Client: The target is a DUF5062 domain-containing protein from Alteromonadaceae.

Target sequence: MKKLKNEQQLLKMAISVGETYAKNRGYDGFSQTMGQKEKVEIIYRLLVNDKLITALGNDSEDLLSMKHRLAVWIKNKLPANHALLK

Starting antibody Fv, numbered sequentially along each chain: VH: QVQLVQSGAEVKKPGASVKVSCKASGYTFTYALFHWVRQAPGQGLEWMGTIDTVYGTTNYAQKFQGRVSMTRDTSTSTVYMELSSLRYEDTAVYYCARVEGEEVNGIILPPESRLDYWGQGTLVTVSS VL: QSVLTQPASVSGSPGQSITISCTGTSSDIFPGFYVSWYQQHPGKAPKLMIYENNKRASGVSSRFSGSKSGNTASLTISGLQAEDEADYYCFSVGSGMQGVFGGGTKLTVL

Backbone model:
């Protein structure tokens, strides 16, 4: 798995956009005390459930791989000239 | 205001295909999700699938997988639904409906399930 | 393959309140998905009445209200009027972005 340029910043954006997506979908289960691990897992599973991203294989469903999938998800939606893609 | 105008009624034979158009006006075509919904005579509404205008992404109801194709033409603000291998039970009024898209942090998100604008419907009759 | 179950018909007298239910199965719907409601008069396209469970669409009378608890959504029409006689459908977008309509409810005003 090749790490993306600015992957941590892409991930931060993916979590923010993913929370908004989930709320707009009708999900209200995020709490203010919820850690990043839990948020990533919820967003990942919602996006897979909605077929917006491809599921990891059963043996590859670790937190680092989920974070990478979310970062790739946002990368693929940004315009090519976006600062995070340079 | 947004207005959706669909193509006219069609009569088709079993085994043929039909392509229904839905032209949007009064709206910028870049931020919408279109649903196709049909209603057989005396029956309820049946969801067929969606196409988004930004990425051209389609999502079909399992029942129609393999028989339905949805496309868009951004230059004419038109979406299309083509249903192939027609059968008598495909006789129905076919509607397009539109959901307003959202932009969040420069990302266009899939719109929520709010069908706020509907076309007038297109009657497709499958008859021998 | 989600199913939303509605009663086939409901009736009420002018001025009464009625409620139409819409029940999904927990196995077919991701918890928290929004429900919307549509009114359809004979020969007409459906019209959005309620979205996001309980929000009225623009121009819809305050006599219409919606709610959702668990897997059951409800459309309530207060102060029933003759023009409310129509078919009513609930709709939700479930897993895999699969839309599903309820079977529809014919409202008769007696």
């Amino acid at each position: 798995m090749k790490k993306l340029k600015n992957e941590q910043q892409l991930l931060k954006m993916a979590i923010s956009v993913g929370e908004t997506y989930a709320k707009n979908r009708g999900y209200d289960g995020f709490s203010q005390t919820m850690g990043q691990k839990e948020k990533v897992e919820i967003i990942y599973r919602l996006l897979v459930n909605d077929k917006l991203i491809t599921a990891l294989g059963n043996d590859s469903e670790d937190l680092l791989s989920m974070k990478h999938r979310l970062a790739v998800w946002i990368k693929n939606k940004l315009p090519a000239n976006h600062a995070l893609l340079k | 205001q947004v207005q959706l105008v669909q193509s006219g009624a069609e009569v088709k034979k079993p085994g043929a295909s039909v392509k229904v158009s839905c032209k949007a006006s009064g709206y910028t075509f870049t931020y919408a999700l279109f649903h196709w919904v049909r209603q057989a005579p005396g029956q309820g509404l049946e969801w067929m699938g969606t196409i988004d205008t930004v990425y051209g992404t389609t999502n079909y109801a399992q029942k129609f997988q393999g028989r339905v194709s949805m496309t868009r033409d951004t230059s004419t603000s038109t979406v299309y639904m083509e249903l192939s291998s027609l059968r008598y039970e495909d006789t129905a009024v076919y509607y397009c409906a539109r959901v307003e898209g959202e932009e969040v942090n420069g990302i266009i998100l899939p719109p929520e399930s709010r069908l706020d604008y509907w076309g007038q419907g297109t009657l497709v009759t499958v008859s021998s | 393959q989600s199913v939303l179950t509605q009663p086939a018909s409901v009736s009420g007298s002018p001025g009464q309140s009625i409620t139409i239910s819409c029940t999904g199965t927990s196995s077919d719907i991701f918890p928290g998905f929004y429900v919307s409601w549509y009114q359809q008069h004979p020969g007409k396209a459906p019209k959005l009445m309620i979205y996001e469970n309980n929000k009225r669409a623009s121009g819809v009378s305050s006599r219409f209200s919606g709610s959702k608890s668990g897997n059951t959504a409800s459309l309530t029409i207060s102060g029933l009027q003759a023009e409310d006689e129509a078919d009513y459908y609930c709709f939700s977008v479930g897993s895999g972005m699969q839309g599903v309509f309820g079977g529809g409810t014919k409202l008769t005003v007696l």

Consultant: Every structure and binding effect discussed here is computed, not measured.

Client: The first round is VH P110→F, in CDR-H3. True or false: it favors binding relative to the starting design.

Consultant: True, as predicted, and it becomes the template, the best design so far. The proline rests against target Y21, while the phenylalanine has no steady contact. However, VH Y55 now packs against target K77 and VH N105 hydrogen-bonds to target S16, so the benefit may be indirect.

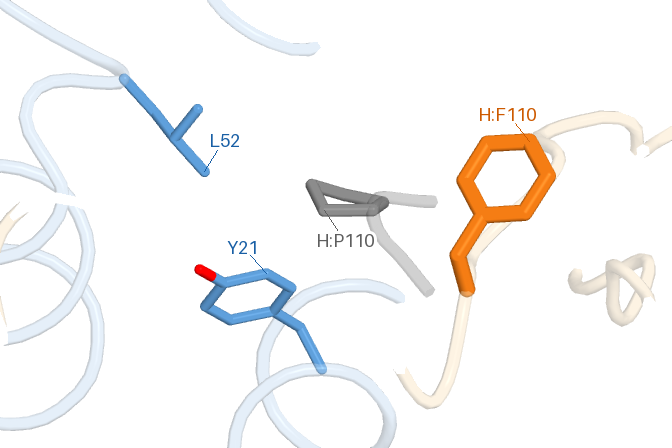
VH P110→F near target Y21 and L52, with the old side chain gray, the new one orange and target residues blue. Here and below, any dashes link polar atoms that lie close in one sampled model; the text counts only contacts that most of the models share.

Client: Would VH V99→T/L109→I with VL F33→S bind less well than the template?

Consultant: Yes, far less well in the prediction. In CDR-H3, isoleucine keeps the leucine's packing with target T20 and Y21 but loses V17. In CDR-L1, the small serine only grazes target R25, which the phenylalanine lies against. VL S95 also loses its hydrogen bond to target N49. VH 99 makes no steady contact either way.

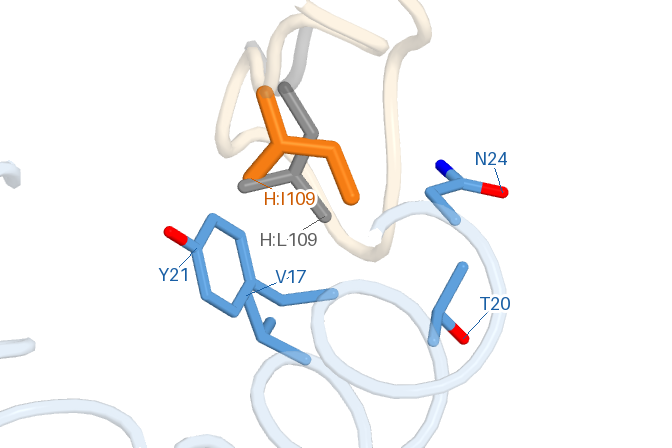
VH L109→I beside target V17, T20, Y21 and N24.

Client: Any binding benefit from VH N105→V with VL G94→D/S95→Q?

Consultant: None; it is a large predicted liability. Valine trades the hydrogen bond to target S16 for packing on M13. Both new CDR-L3 residues bond through their backbones, but the pose shifts: VL Y34 loses its hydrogen bond to target K23 and its packing on R25, and VH Y55 leaves target K77.

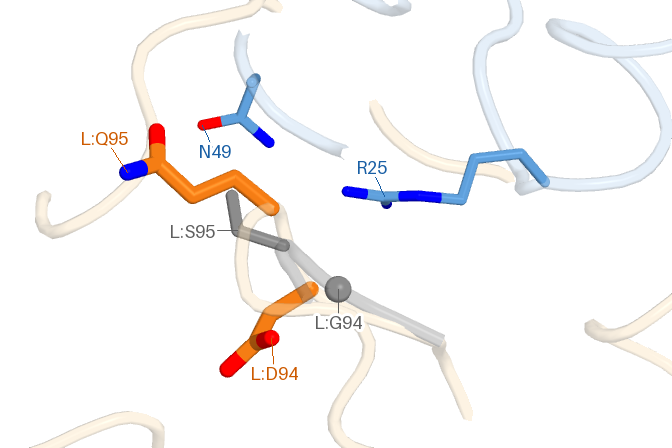
VL G94→D/S95→Q near target R25 and N49, with the old binder laid onto the new pose.

Client: After VH L109→F with VL Y34→N/S95→D, does the binder attach better?

Consultant: No, it is expected to attach less well. The tyrosine in CDR-L1 spans target K23 through G26, combining packing with hydrogen bonds; the shorter asparagine offers just a bond to the N24 backbone. VH F109 only brushes target V17 and Y21, and VL D95 no longer bonds to target N49.

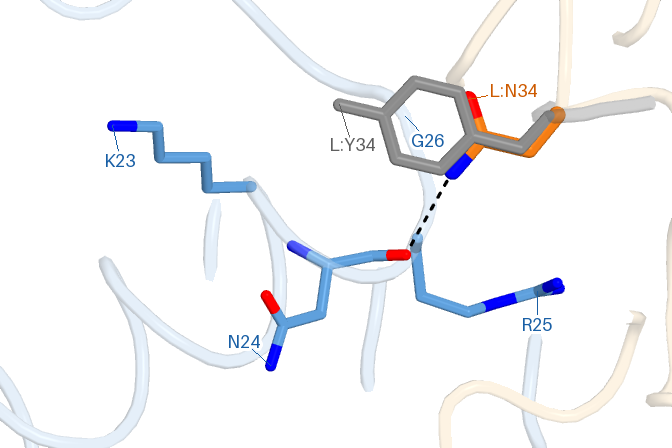
VL Y34→N beside target K23, N24, R25 and G26.

Client: Evaluate VH Y55→M/L109→F with VL G32→D against the template.

Consultant: It probably underperforms by a wide margin. Methionine in CDR-H2 gives up the packing on target K77, and VH F109 retains only V17 of the leucine's target partners, suggesting that a ring fits this patch poorly. VL 32 stays at the fringe of target R25 and G26.

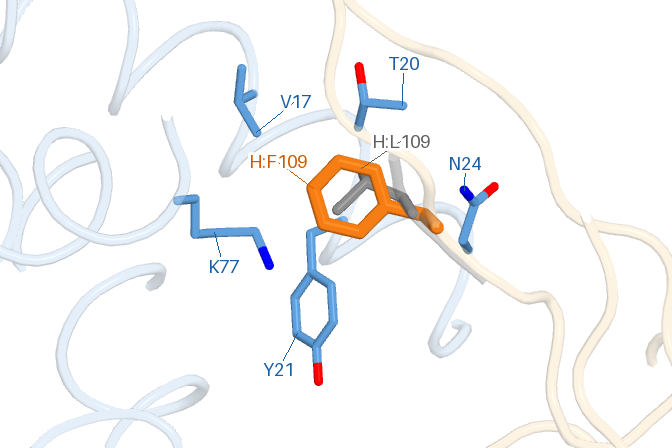
VH L109→F among target V17, T20, Y21, N24 and K77.

Client: True or false: VH I107→Q with VL G94→N/S95→N favors binding.

Consultant: False; it is predicted to disfavor binding strongly, and no reliable complex emerges. In the template, the CDR-H3 isoleucine nestles against target V17, K77 and L78. A polar amide may suit that largely greasy site badly, but the CDR-L3 mutations could also be responsible.

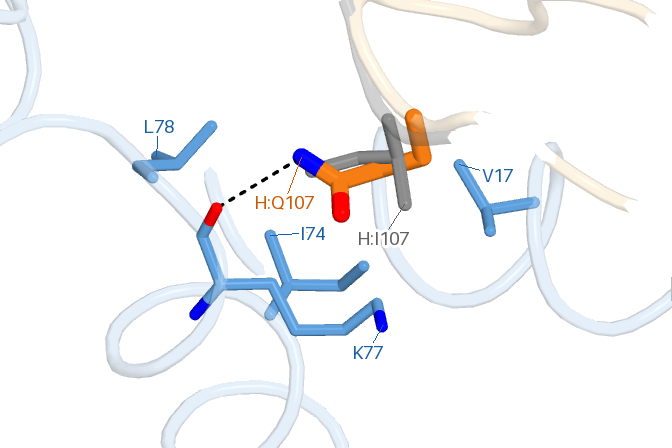
VH I107→Q near target V17, I74, K77 and L78.

Client: Would VL F33→V alone bind less well?

Consultant: Yes, the modelled binding is weaker. The phenylalanine packs against target R25, whereas valine only skims R25 and G26. An aromatic ring can cover an arginine's long side chain, and losing that cover is the likely cost.

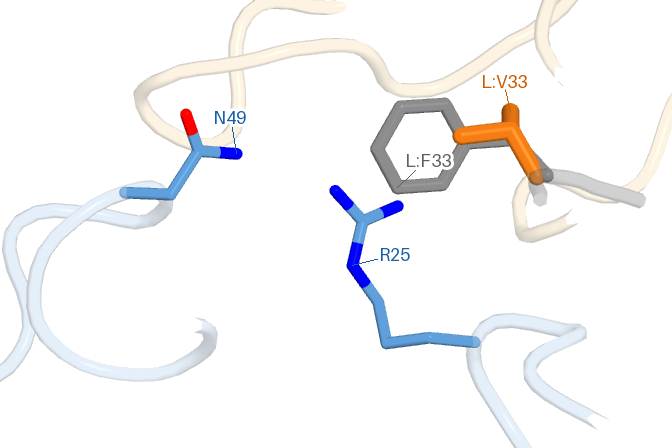
VL F33→V near target R25 and N49.

Client: Is anything gained from VH E102→D/N105→Y with VL N54→S?

Consultant: No, it is a predicted liability. Aspartate loses the CDR-H3 glutamate's hydrogen bond to target N24, plausibly because it is shorter. Tyrosine packs on target S16 and V17 but drops the hydrogen bond to S16. VL 54, in CDR-L2, has no steady contact before or after.

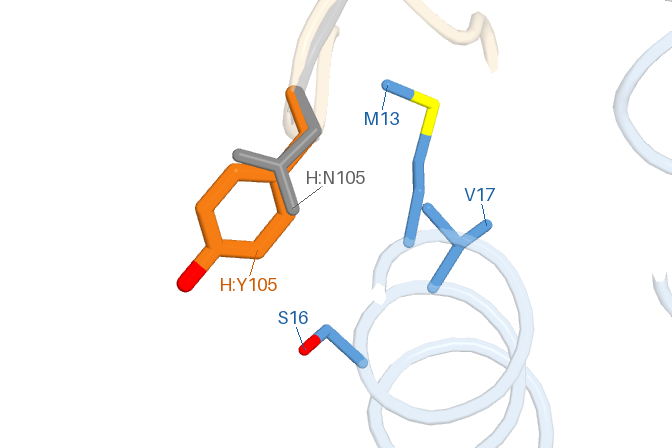
VH N105→Y beside target M13, S16 and V17.

Client: Does VH E112→K with VL G94→A/G96→N improve attachment?

Consultant: No, predicted attachment is much poorer. The CDR-H3 glutamate forms a salt bridge with target R25, and lysine replaces it with a like charge that hardly makes contact. VH Y55 also leaves target K77. Both CDR-L3 positions keep their backbone bonds, and VL N96 adds packing on target K51, so the charge reversal is a reasonable suspect.

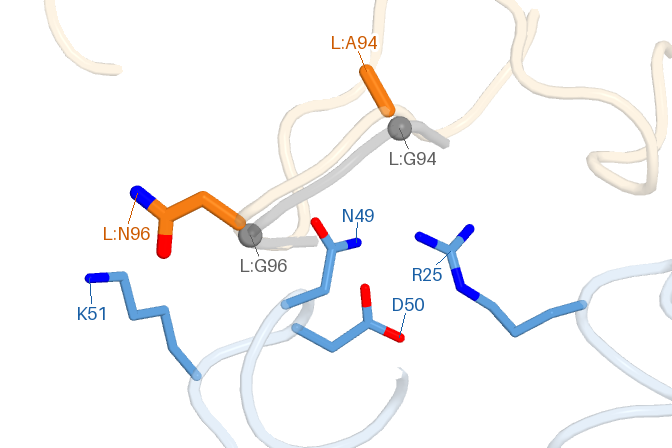
VL G94→A/G96→N near target R25, N49, D50 and K51.

Client: How does VH Y55→F/I107→R with VL S95→F compare with the template?

Consultant: It probably falls far short, with no trustworthy pose to inspect. Arginine would put a positive charge beside target K77, where isoleucine supplies nonpolar packing, and phenylalanine lacks the hydroxyl of VL S95, which bonds to target N49. The three mutations' effects cannot be separated.

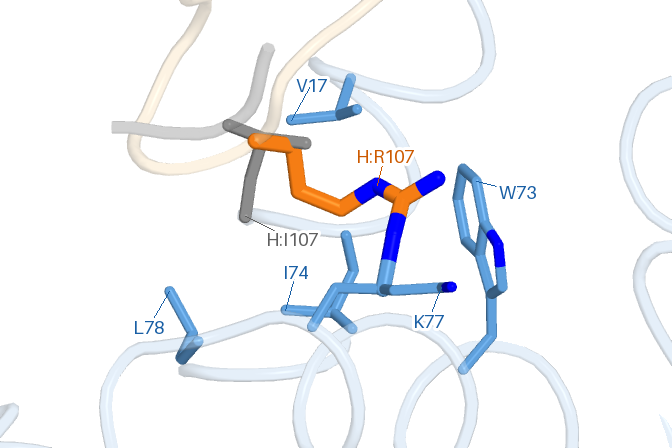
VH I107→R among target V17, W73, I74, K77 and L78.

Client: True or false: VL G32→F/S95→E/G96→K favors binding.

Consultant: False; the computed binding is far worse, and the pose is different. Positions 95 and 96 both lose their hydrogen bonds to target N49, while VL F32 merely grazes it. Larger, charged residues may keep CDR-L3 from settling there.

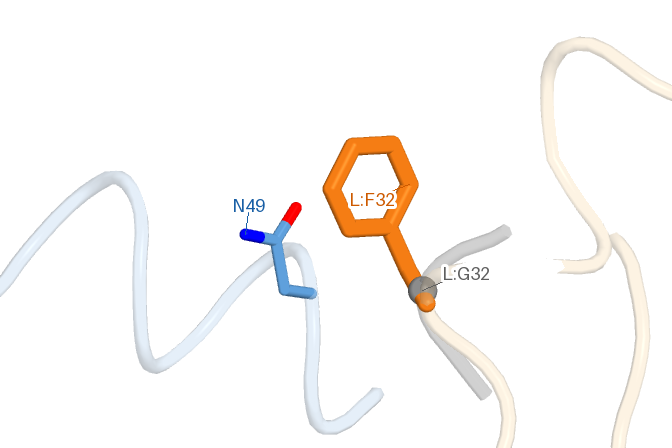
VL G32→F near target N49, with the old binder laid onto the new pose.

Client: Would VL G32→N/F33→V/M97→L bind less well?

Consultant: No, it is predicted to bind better and becomes the template. In CDR-L3, methionine packs only on target D50, while leucine also reaches R25 and L52. VL N32 and V33 touch the target only lightly. Since F33→V hurts alone, its companions apparently compensate, perhaps through the leucine's broader packing.

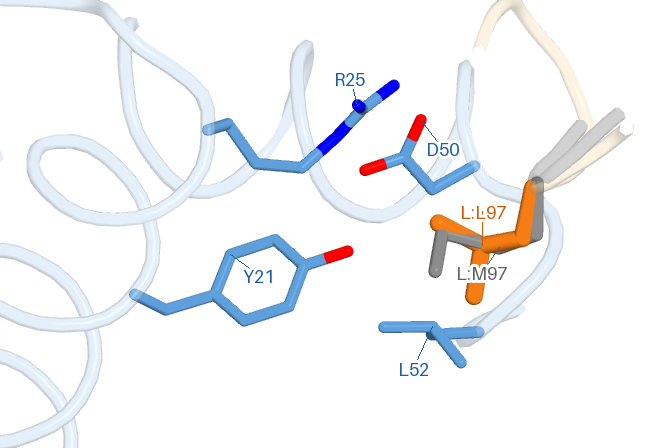
VL M97→L among target Y21, R25, D50 and L52.

Client: Any benefit from VH V104→Y with VL Y34→T/L97→I?

Consultant: None; the predicted penalty is large. The CDR-H3 tyrosine adds contact with target S16, including a hydrogen bond, and VL G96 gains a bond to target D50. But threonine keeps only the backbone bond to target R25 from VL Y34's extensive contacts, isoleucine loses target R25 and L52, and VH E102 releases target N24. Those losses seem to dominate.

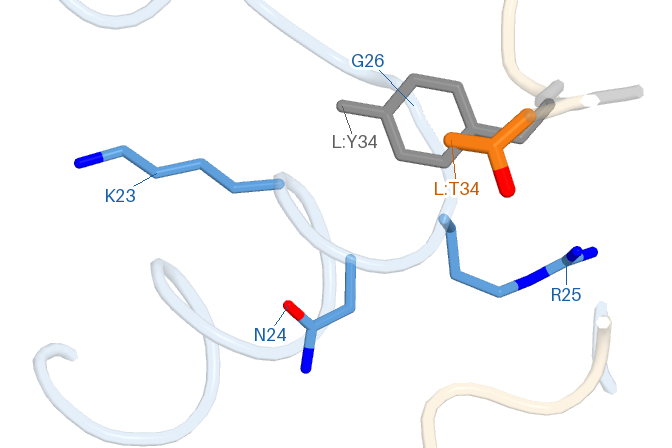
VL Y34→T beside target K23, N24, R25 and G26.

Client: Is attachment better after VH E112→V/S113→N with VL G94→L?

Consultant: Yes, it is expected to attach better, and this is the new template. VH E112 already lacks its salt bridge going into this round, and neither CDR-H3 position has a steady contact before or after. VL L94 preserves the backbone bond to target R25, and VL V93 gains packing on that arginine. This may help, though the contacts do not show which mutation matters.

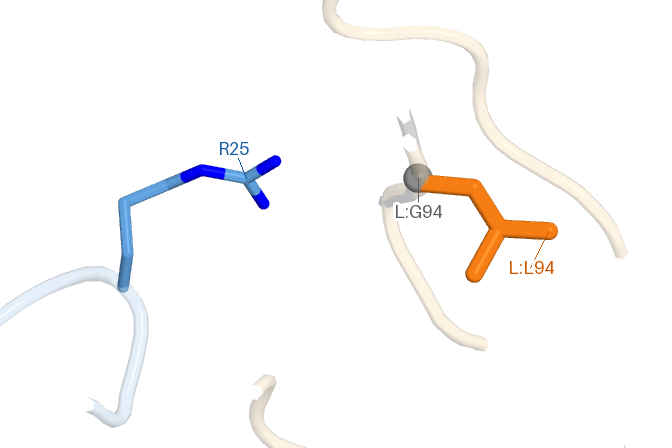
VL G94→L beside target R25.

Client: Evaluate VH N105→R with VL L94→E/G96→D.

Consultant: It probably underperforms the template. Arginine exchanges the hydrogen bond to target S16 for packing on M13 and V17. VL E94 keeps its backbone bond, but VL D96 loses the one to target N49, perhaps repelled by neighboring D50. VH V112 and VL N32 gain contacts, while VH L109 loses target V17 and VL Y34 loses its hold on target K23 and N24.

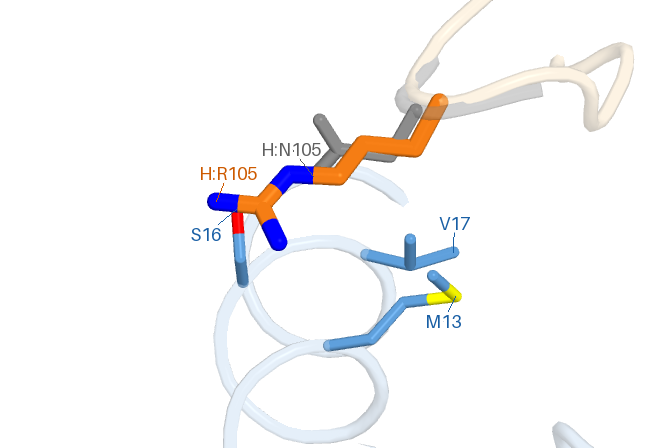
VH N105→R near target M13, S16 and V17.

Client: True or false: VH Y55→I/I107→S with VL G96→T favors binding.

Consultant: False; the prediction is far worse and yields no dependable pose. VH Y55 only grazes target K77 in this template, so likelier causes are a serine too small and polar to replace the isoleucine's packing, or threonine disturbing the glycine's backbone bond to target N49.

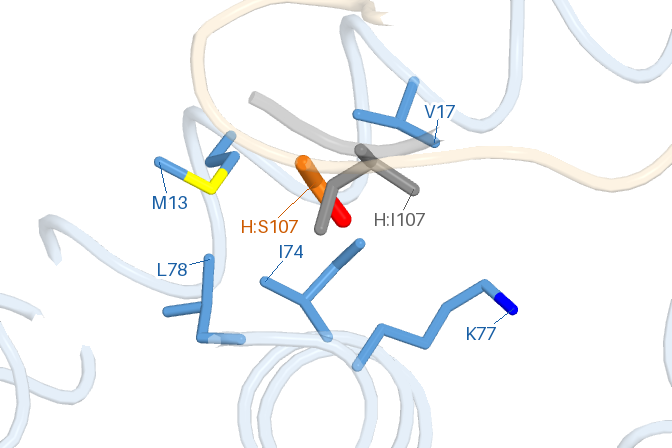
VH I107→S near target M13, V17, I74, K77 and L78.

Client: Would VH I107→V bind less well?

Consultant: No, about as well by prediction, so the template stays. Valine keeps target V17 and K77 but no longer reaches L78. VH Y55 gains a hydrogen bond to the target K77 backbone, while VL V93 loses its packing on target R25. A slightly smaller nonpolar side chain appears to be tolerated.

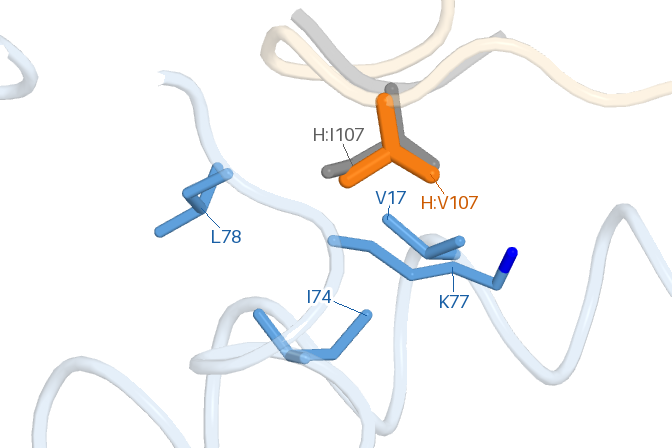
VH I107→V among target V17, I74, K77 and L78.

Client: Which design is best overall?

Consultant: The one carrying VH P110→F/E112→V/S113→N and VL G32→N/F33→V/G94→L/M97→L. It is predicted to bind far better than the starting design, with a confidently modelled interface.

Final sequence: VH: QVQLVQSGAEVKKPGASVKVSCKASGYTFTYALFHWVRQAPGQGLEWMGTIDTVYGTTNYAQKFQGRVSMTRDTSTSTVYMELSSLRYEDTAVYYCARVEGEEVNGIILFPVNRLDYWGQGTLVTVSS VL: QSVLTQPASVSGSPGQSITISCTGTSSDIFPNVYVSWYQQHPGKAPKLMIYENNKRASGVSSRFSGSKSGNTASLTISGLQAEDEADYYCFSVLSGLQGVFGGGTKLTVL

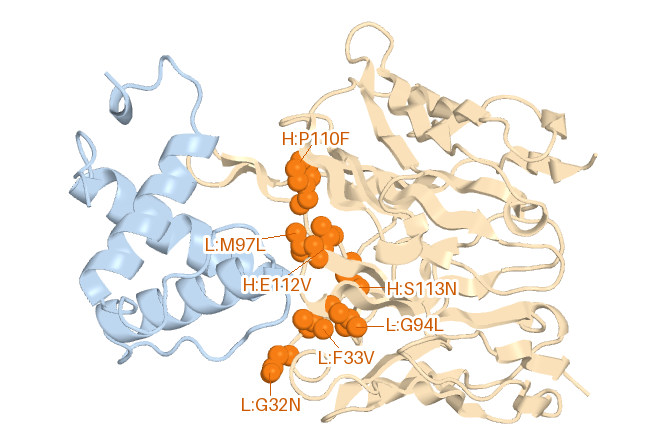
The final complex, with the target pale blue, the binder pale orange and side chains that differ from the start as orange spheres.

Client: What does this target want from a binder?

Consultant: The predictions favor nonpolar CDR-H3 side chains against the helical surface formed by target V17, T20, Y21, K77 and L78: valine at VH 104, isoleucine or valine at 107, and leucine at 109. Alongside them, VH E102 and N105 supply hydrogen bonds to target N24 and S16.

They also favor enclosing target R25. VL Y34 covers the stretch from K23 to G26, VL V93 and L94 bond to R25 through their backbones, and VL L97 packs across R25, D50 and L52. Glycine at VL 96 bonds to the backbone of target N49.

Designs fare worse with polar or charged residues at VH 107, isoleucine or phenylalanine at VH 109, smaller residues at VL 34, or replacements for VH N105 or VL S95 and G96. All of those come bundled with other mutations, so the predictions argue for caution at these positions without fixing the cost of any one.